# Editing a nanobody against UPF0342 protein Cdeb_01565

The target is UPF0342 protein Cdeb_01565 from *Caldibacillus debilis*.

Target sequence: MPEDMYEVASQLGKAIRESEEFAALKEKYDELLKDDIARKIFDDFRVLQMRLQEKQMMGQPVSDAELMDAQKLALQVQQNEKILSLIEAEQRMGTVMNEINEIFMKPLAELYKILE

Starting nanobody, numbered sequentially: QVQLVESGGGLVQAGGSLRLSCAASERSSSIYAMGWFRQAPGKEREFVAAIIWSSGRTDYADSVKGRFTISRDNNKNTISLQMNSLKPEDTAVYYCAALQGGGFGLFPYFTLHWGQGTQVTVSS

Predicted starting complex, target first:
């Protein structure tokens, strides 16, 4: 494999670690870890969200109980400023990562011409 | 984008009834549930009732069980909350809410969307 591709990927990892978006994410996560109540709410939210995502990817139906839990848990999340701040930081980091993904996937997308 | 419009609030004497309605501005296959929450002055917003869109299954807060009934219109993106035997403790701003399913990506989240709220006041 060309050494340049892997060397550039390592440099990208360093750039991500040094980014404002990563620093904000780390800061909000560190703040959350200091608050046991917020941490518990966020952990429950993340576990449920990950389970729903897994079911969606596998084509499995989401149970009514899971959806009821999701609705109530979403309220608790929205009432907690530390959790909201963390989610906002995660969404900013996620946007950056999606944009980076589009950049490096472009050669393959062009080769296969996914559009009609 | 989903927009929620509530109606039906007002002033009623204890023991009376009100019926709230909420219409979604557009149909979306990503809406999993709709429901009602309420917020009294000086208190946090709390769950009242919900209905699962696909199955029609309902759930209620213990404080309103037997008095409130949530329903949906099968042909429209509309839910209703029939509130009977109202008490002064039911006084609050009532918010319609919709649970939108998570997207794809690095940090997908399910999201709860809100209407602007409608005031319900129950006098003794």
């Amino acid at each position: 494999m060309p050494e340049d591709m892997y060397e550039v990927a390592s440099q990208l990892g360093k750039a991500i670690r040094e980014s404002e978006e990563f620093a904000a994410l780390k800061e909000k996560y560190d703040e959350l870890l200091k608050d046991d109540i917020a941490r518990k709410i966020f952990d429950d939210f993340r576990v449920l969200q990950m389970r729903l995502q897994e079911k969606q990817m596998m084509g499995q139906p989401v149970s009514d109980a899971e959806l009821m839990d999701a609705q109530k848990l979403a309220l608790q999340v929205q009432q907690n400023e530390k959790i909201l701040s963390l989610i906002e930081a995660e969404q900013r980091m996620g946007t950056v990562m999606n944009e980076i993904n589009e950049i490096f996937m472009k050669p393959l997308a062009e080769l296969y011409k996914i559009l009609e | 984008q989903v927009q929620l419009v509530e109606s039906g609030g007002g002033l009623v004497q204890a023991g009376g009834s009100l019926r709230l309605s909420c219409a979604a501005s557009e149909r979306s296959s990503s809406i999993y549930a709709m429901g009602w929450f309420r917020q009294a002055p000086g208190k946090e917003r709390e769950f009242v009732a919900a209905i699962i869109w696909s199955s029609g299954r309902t759930d209620y807060a213990d404080s309103v069980k037997g008095r409130f009934t949530i329903s949906r219109d099968n042909n429209k993106n509309t839910i209703s909350l029939q509130m009977n035997s109202l008490k002064p403790e039911d006084t609050a701003v009532y918010y319609c809410a919709a649970l939108q399913g998570g997207g794809f990506g690095l940090f997908p989240y399910f999201t709860l969307h809100w209407g602007q709220g409608t005031q319900v006041t129950v006098s003794s």

All structures and outcomes below are computed predictions that have not been verified by measurement.

## Round 1: I52V/F110Y

Binder I52, in CDR2, rests against target D64, L67 and M68, while F110, in CDR3, sits among target F45, L48, Q49, L52, A70 and A74. With I52V/F110Y swapped in, the nanobody ends up a weaker predicted binder. It cannot be placed reliably, so contacts offer no explanation. The start remains the running best.

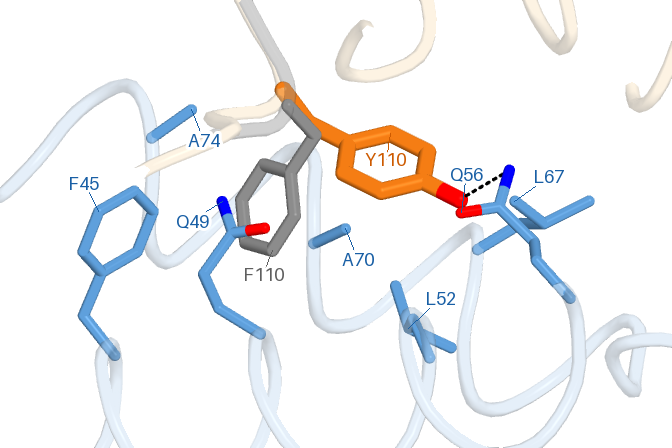
F110Y near target F45, Q49 and L52, with the old side chain gray, the new one orange and target residues blue. Throughout, dashed lines are the polar contacts of just the one model drawn; the description keeps to bonds found in a majority of the models.

## Round 2: Y32H/F107S

Binder Y32, in CDR1, touches target L67, and F107, in CDR3, covers target E90, M93 and G94. Compared with the running best, Y32H/F107S is predicted to reduce affinity sharply. No dependable pose emerges. Serine may be too small to cover that helical surface, although neither edit is isolated.

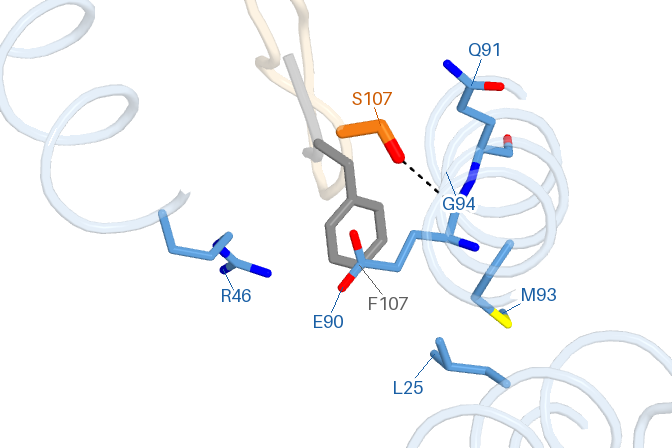
F107S near target E90, M93 and G94.

## Round 3: F104L/F110Y/T111L

In CDR3, F104 leans on target Q56, F110 occupies its largely nonpolar site, and T111 has no lasting contact. Modelled binding rises, and all three edits are carried forward.

L104 grazes target N98. Y110 meets target L52 and L67, hydrogen-bonds to Q56 and makes a backbone hydrogen bond with Q49. L111 settles against target F45, Q78 and I87. These additions plausibly outweigh losses elsewhere, including binder W114's hydrogen bond to target Q78. Since F110Y also featured in round 1, its value may depend on the accompanying edits.

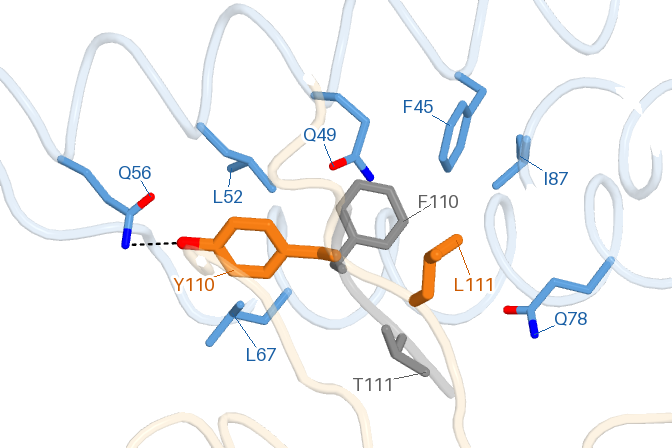
F110Y and T111L among target F45, Q49, L52, Q56, Q78 and I87.

## Round 4: L112I

Binder L112 lies against target A74 and L75, with a backbone hydrogen bond to Q78. L112I leaves the predicted hold far looser than that of the running best. The pose is uncertain, but branching nearer the backbone probably fits poorly against this helix.

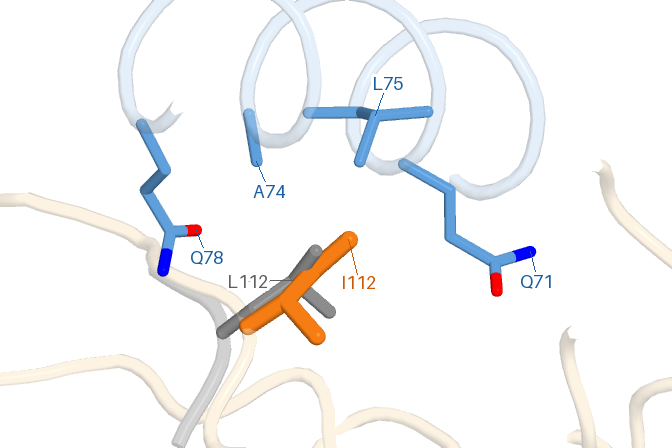
L112I beside target A74, L75 and Q78.

## Round 5: I52P/S55F/L111N

Binder I52 contacts target D64, L67 and M68, S55 hydrogen-bonds to target D64, and L111 meets target F45, Q78 and I87. The variant is predicted to be a much worse binder and has no reliable placement. Proline could distort CDR2, phenylalanine lacks serine's hydroxyl, and asparagine brings polarity to a largely hydrophobic patch.

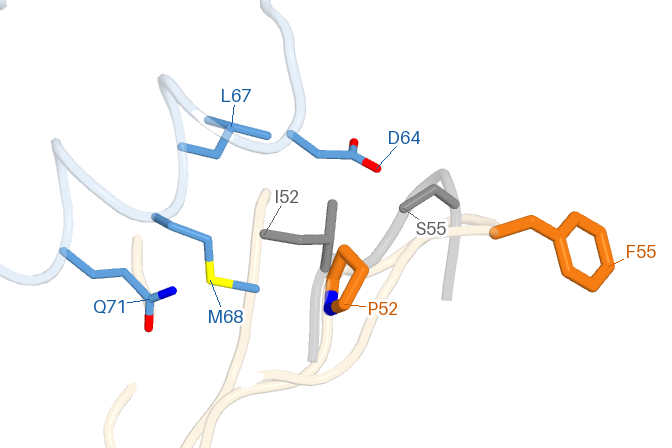
I52P and S55F laid onto the earlier pose, near target D64, L67 and M68.

## Round 6: A50L/I52V/Y110N

Binder A50 brushes target M68 and Q71, beside the patch under I52, while Y110 engages target Q49, L52, Q56 and L67. The edits render the nanobody far less potent at binding in the model. With no trustworthy pose, crowding by leucine and the shorter reach of asparagine remain conjectures.

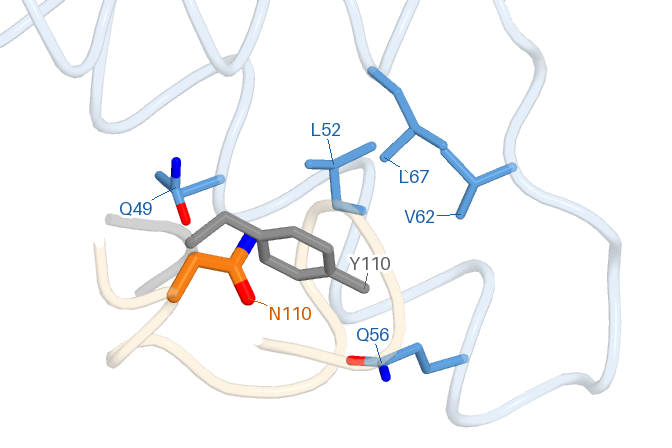
Y110N superimposed on the earlier pose, near target Q49, L52 and Q56.

## Round 7: S55Y/D59N/F107L

Binder S55 bonds to target D64, D59 touches target M68 and forms a salt bridge with K72, and F107 engages target E90, Q91 and G94. Swapping in these edits gives a much weaker predicted binder, with an unresolved pose. Lost charge pairing, bulk at 55 or removal of the ring at 107 could each contribute.

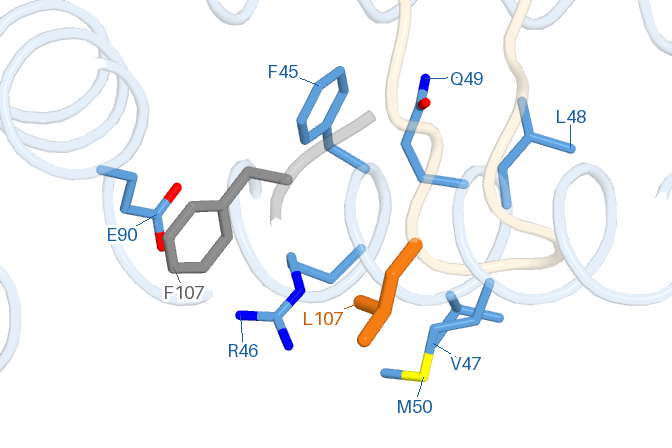
F107L laid onto the earlier pose, with target F45, R46, Q49 and E90.

## Round 8: I52M/Y110W/L112I

Binder I52 sits on target D64, L67 and M68, Y110 reaches target L52 and Q56, and L112 covers target A74 and L75. This combination is expected to reduce affinity greatly. Its placement is uncertain, and L112I, already damaging alone, may suffice to explain the loss.

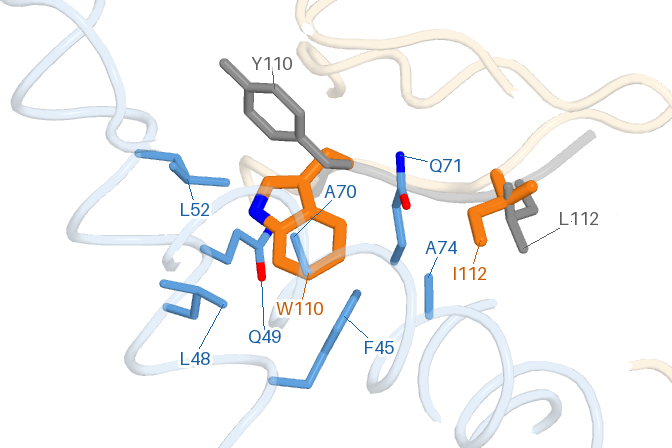
Y110W and L112I among target F45, Q49, L52 and A74.

## Round 9: F107L/L111V

Both edits shrink CDR3 side chains: F107 lies over target E90 and G94, and L111 against target F45, Q78 and I87. Computed binding drops steeply. No clear pose results, but the smaller residues may leave these surfaces underfilled.

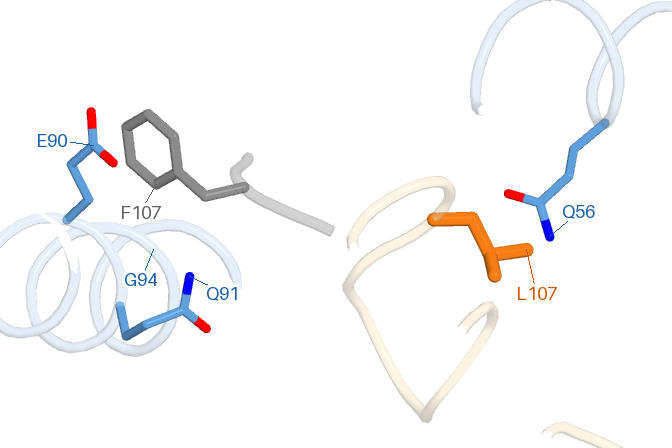
F107L superimposed on the earlier pose, near target E90, Q91 and G94.

## Round 10: S55R/F107Q/Y109R

Binder S55 bonds to target D64, and F107 covers target E90 and G94. Y109 nestles among target F45, R46, Q49 and I87 and hydrogen-bonds to E90. The edits leave the modelled hold far looser, without a credible pose. Arginine could pair with the target's acidic residues, but apparently cannot make up for removing both aromatic rings.

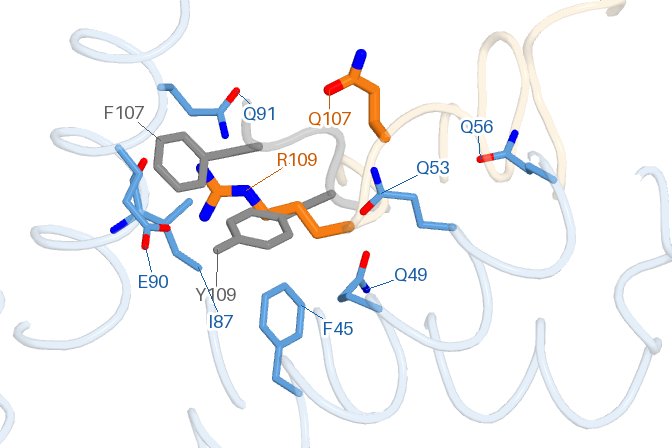
Y109R and F107Q laid onto the earlier pose, near target F45, I87 and E90.

## Round 11: Y32G

This edit removes the CDR1 ring that rests on target L67. The prediction is a better binder, and Y32G joins the running best. G32 only skims target L67, while binder L99 now presses against it. Removing the ring may let neighboring residues settle closer to the helix.

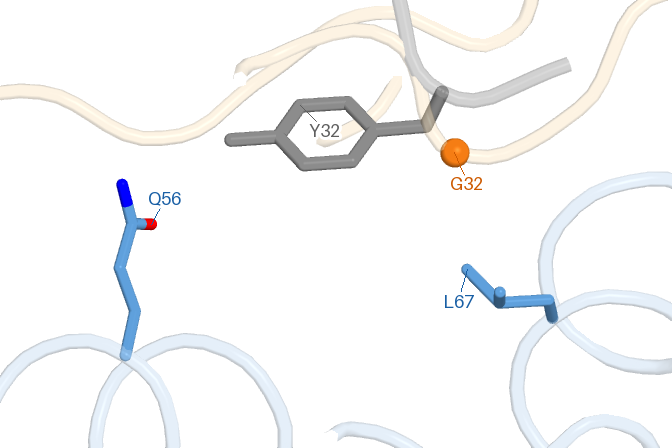
Y32G with target Q56 and L67.

## Round 12: A33G/S55D/P108I

Binder A33 grazes target Q71, S55 bonds to target D64, and P108 rests on target Q53. With these edits, the nanobody ends up a weaker predicted binder.

G33 and I108 make only glancing contact, and D55 puts a negative charge beside target D64. Binder R57 gains a salt bridge to D64, but L99, L106 and L111 lose contact with target L67, M97 and I87, respectively. Repulsion and lost packing probably outweigh the gains.

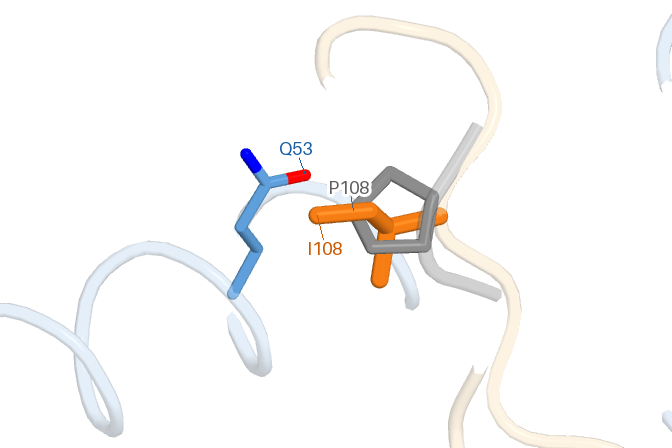
P108I beside target Q53.

## Round 13: A33P/R57M

Binder A33 scarcely reaches target Q71, and R57 lies against target D64. A33P/R57M is predicted to enhance affinity, and both edits are kept.

P33 contacts target L67, M68 and Q71, and M57 spans target D64 and M68. Binder P108 gains a backbone hydrogen bond to target Q53, while L99 leaves target L67. Fuller nonpolar coverage around target M68 is a likely reason, though neither edit can be credited alone.

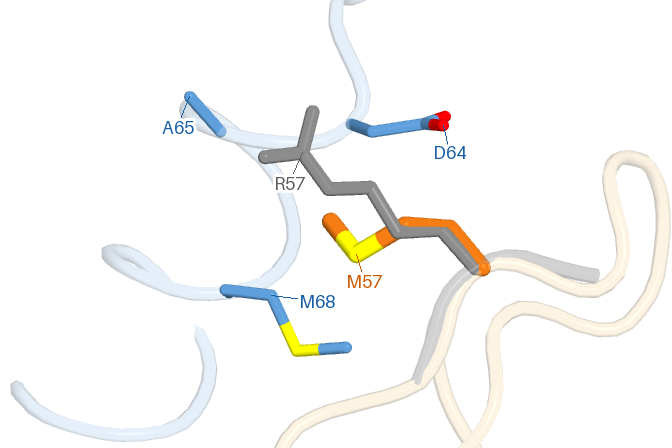
R57M near target D64, A65 and M68.

## Round 14: G105Q/F107L/Y110W

Binder G105 skims target N98, F107 engages target E90, Q91 and G94, and Y110 holds target Q49, L52 and Q56. Binding falls sharply in the model.

Q105 stays peripheral and W110 retains the tyrosine's partners, but L107 keeps only target E90. That loss may matter most, since every variant replacing F107 fares badly, albeit always alongside other edits.

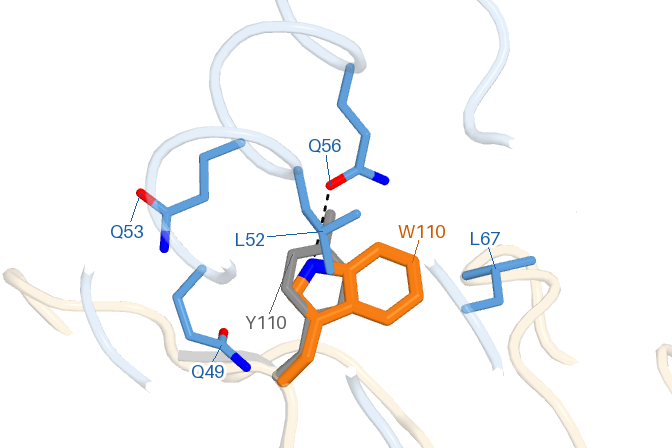
Y110W among target Q49, L52 and Q56.

## Round 15: P108G

Binder P108 meets target Q53 through both packing and a backbone hydrogen bond. P108G leaves the predicted hold about as it was and is not adopted. G108 keeps the hydrogen bond, although binder F107 loses its bond to target Q91. The proline ring therefore seems dispensable.

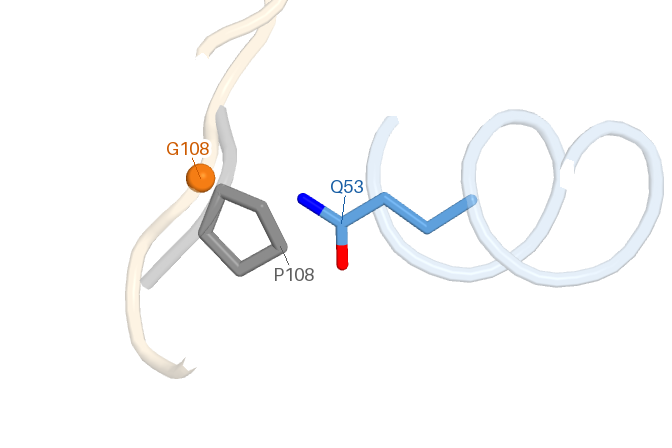
P108G beside target Q53.

## Round 16: M57S

Binder M57 lies across target D64 and M68. M57S is computed to be a roughly neutral change, so methionine stays. S57 hydrogen-bonds to target D64, which may offset the lost packing.

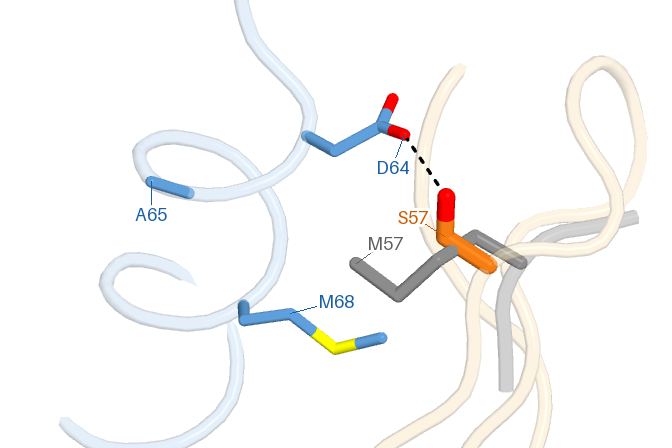
M57S near target D64, A65 and M68.

## Round 17: G102F/G105D/Y109R

Binder G102 and G105 brush target Q56 and N98, respectively, while Y109 sits among target F45, Q49, I87 and E90. The edits render the nanobody a far less potent predicted binder.

F102 finds no stable partner, and D105 makes a backbone hydrogen bond with target Q53. R109 forms a salt bridge with target E90 but abandons F45, Q49 and I87. Charge pairing seems a poor substitute for aromatic packing, though replacing the glycines may also reshape the loop.

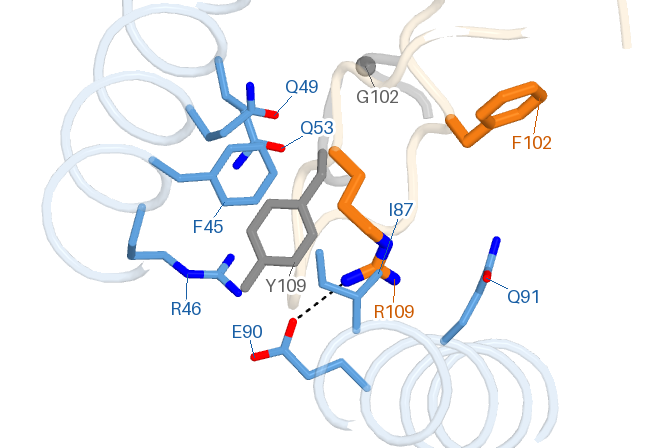
Y109R and G102F with target F45, Q49, I87 and E90.

## Round 18: I52V

Binder I52 touches target D64, L67 and M68. With valine swapped in, the nanobody is predicted to bind much like the running best, and isoleucine stays. V52 retains only target L67, suggesting that the other contacts add little in this background.

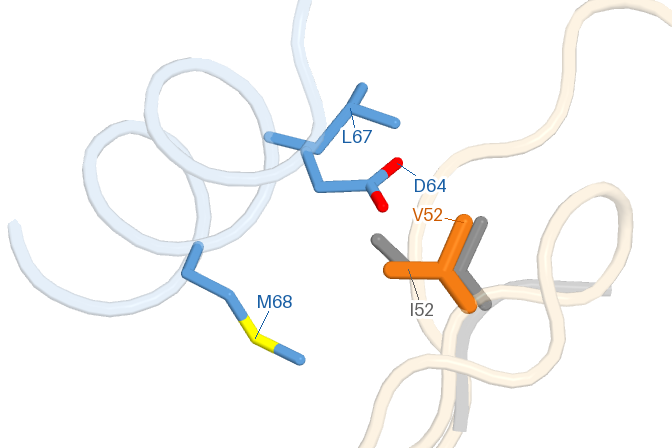
I52V near target D64, L67 and M68.

## The final design

The overall best design comes from round 13 and carries Y32G/A33P/R57M/F104L/F110Y/T111L. It is predicted to bind far better than the start, with a confidently modelled interface.

Final sequence: QVQLVESGGGLVQAGGSLRLSCAASERSSSIGPMGWFRQAPGKEREFVAAIIWSSGMTDYADSVKGRFTISRDNNKNTISLQMNSLKPEDTAVYYCAALQGGGLGLFPYYLLHWGQGTQVTVSS

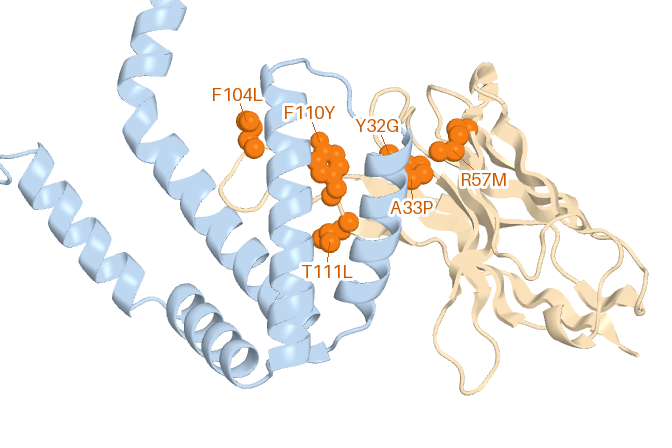
The final complex, with the target pale blue, the binder pale orange and side chains that differ from the start as orange spheres.

## What the target wants from a binder

The predictions favor a CDR3 that lays aromatic and aliphatic side chains across the target's helices. Binder F107 covers target E90 and G94, while Y109 and Y110 combine packing with hydrogen bonds to target E90 and Q56, respectively. Leucine suits both 111, against target F45 and I87, and 112, against target A74 and L75.

Around target L67 and M68, they favor compact nonpolar packing, with glycine at binder position 32, proline at 33 and isoleucine or valine at 52. Binder S55 and D59 supply polar partners for target D64 and K72. Binder position 57 accepts methionine or serine, and 108 proline or glycine.

The clearest edit to avoid is L112I. On evidence from combined edits only, the predictions also disfavor replacing F107, arginine at 109, asparagine or tryptophan at 110, a smaller or polar residue at 111, and a bulky or acidic residue at 55.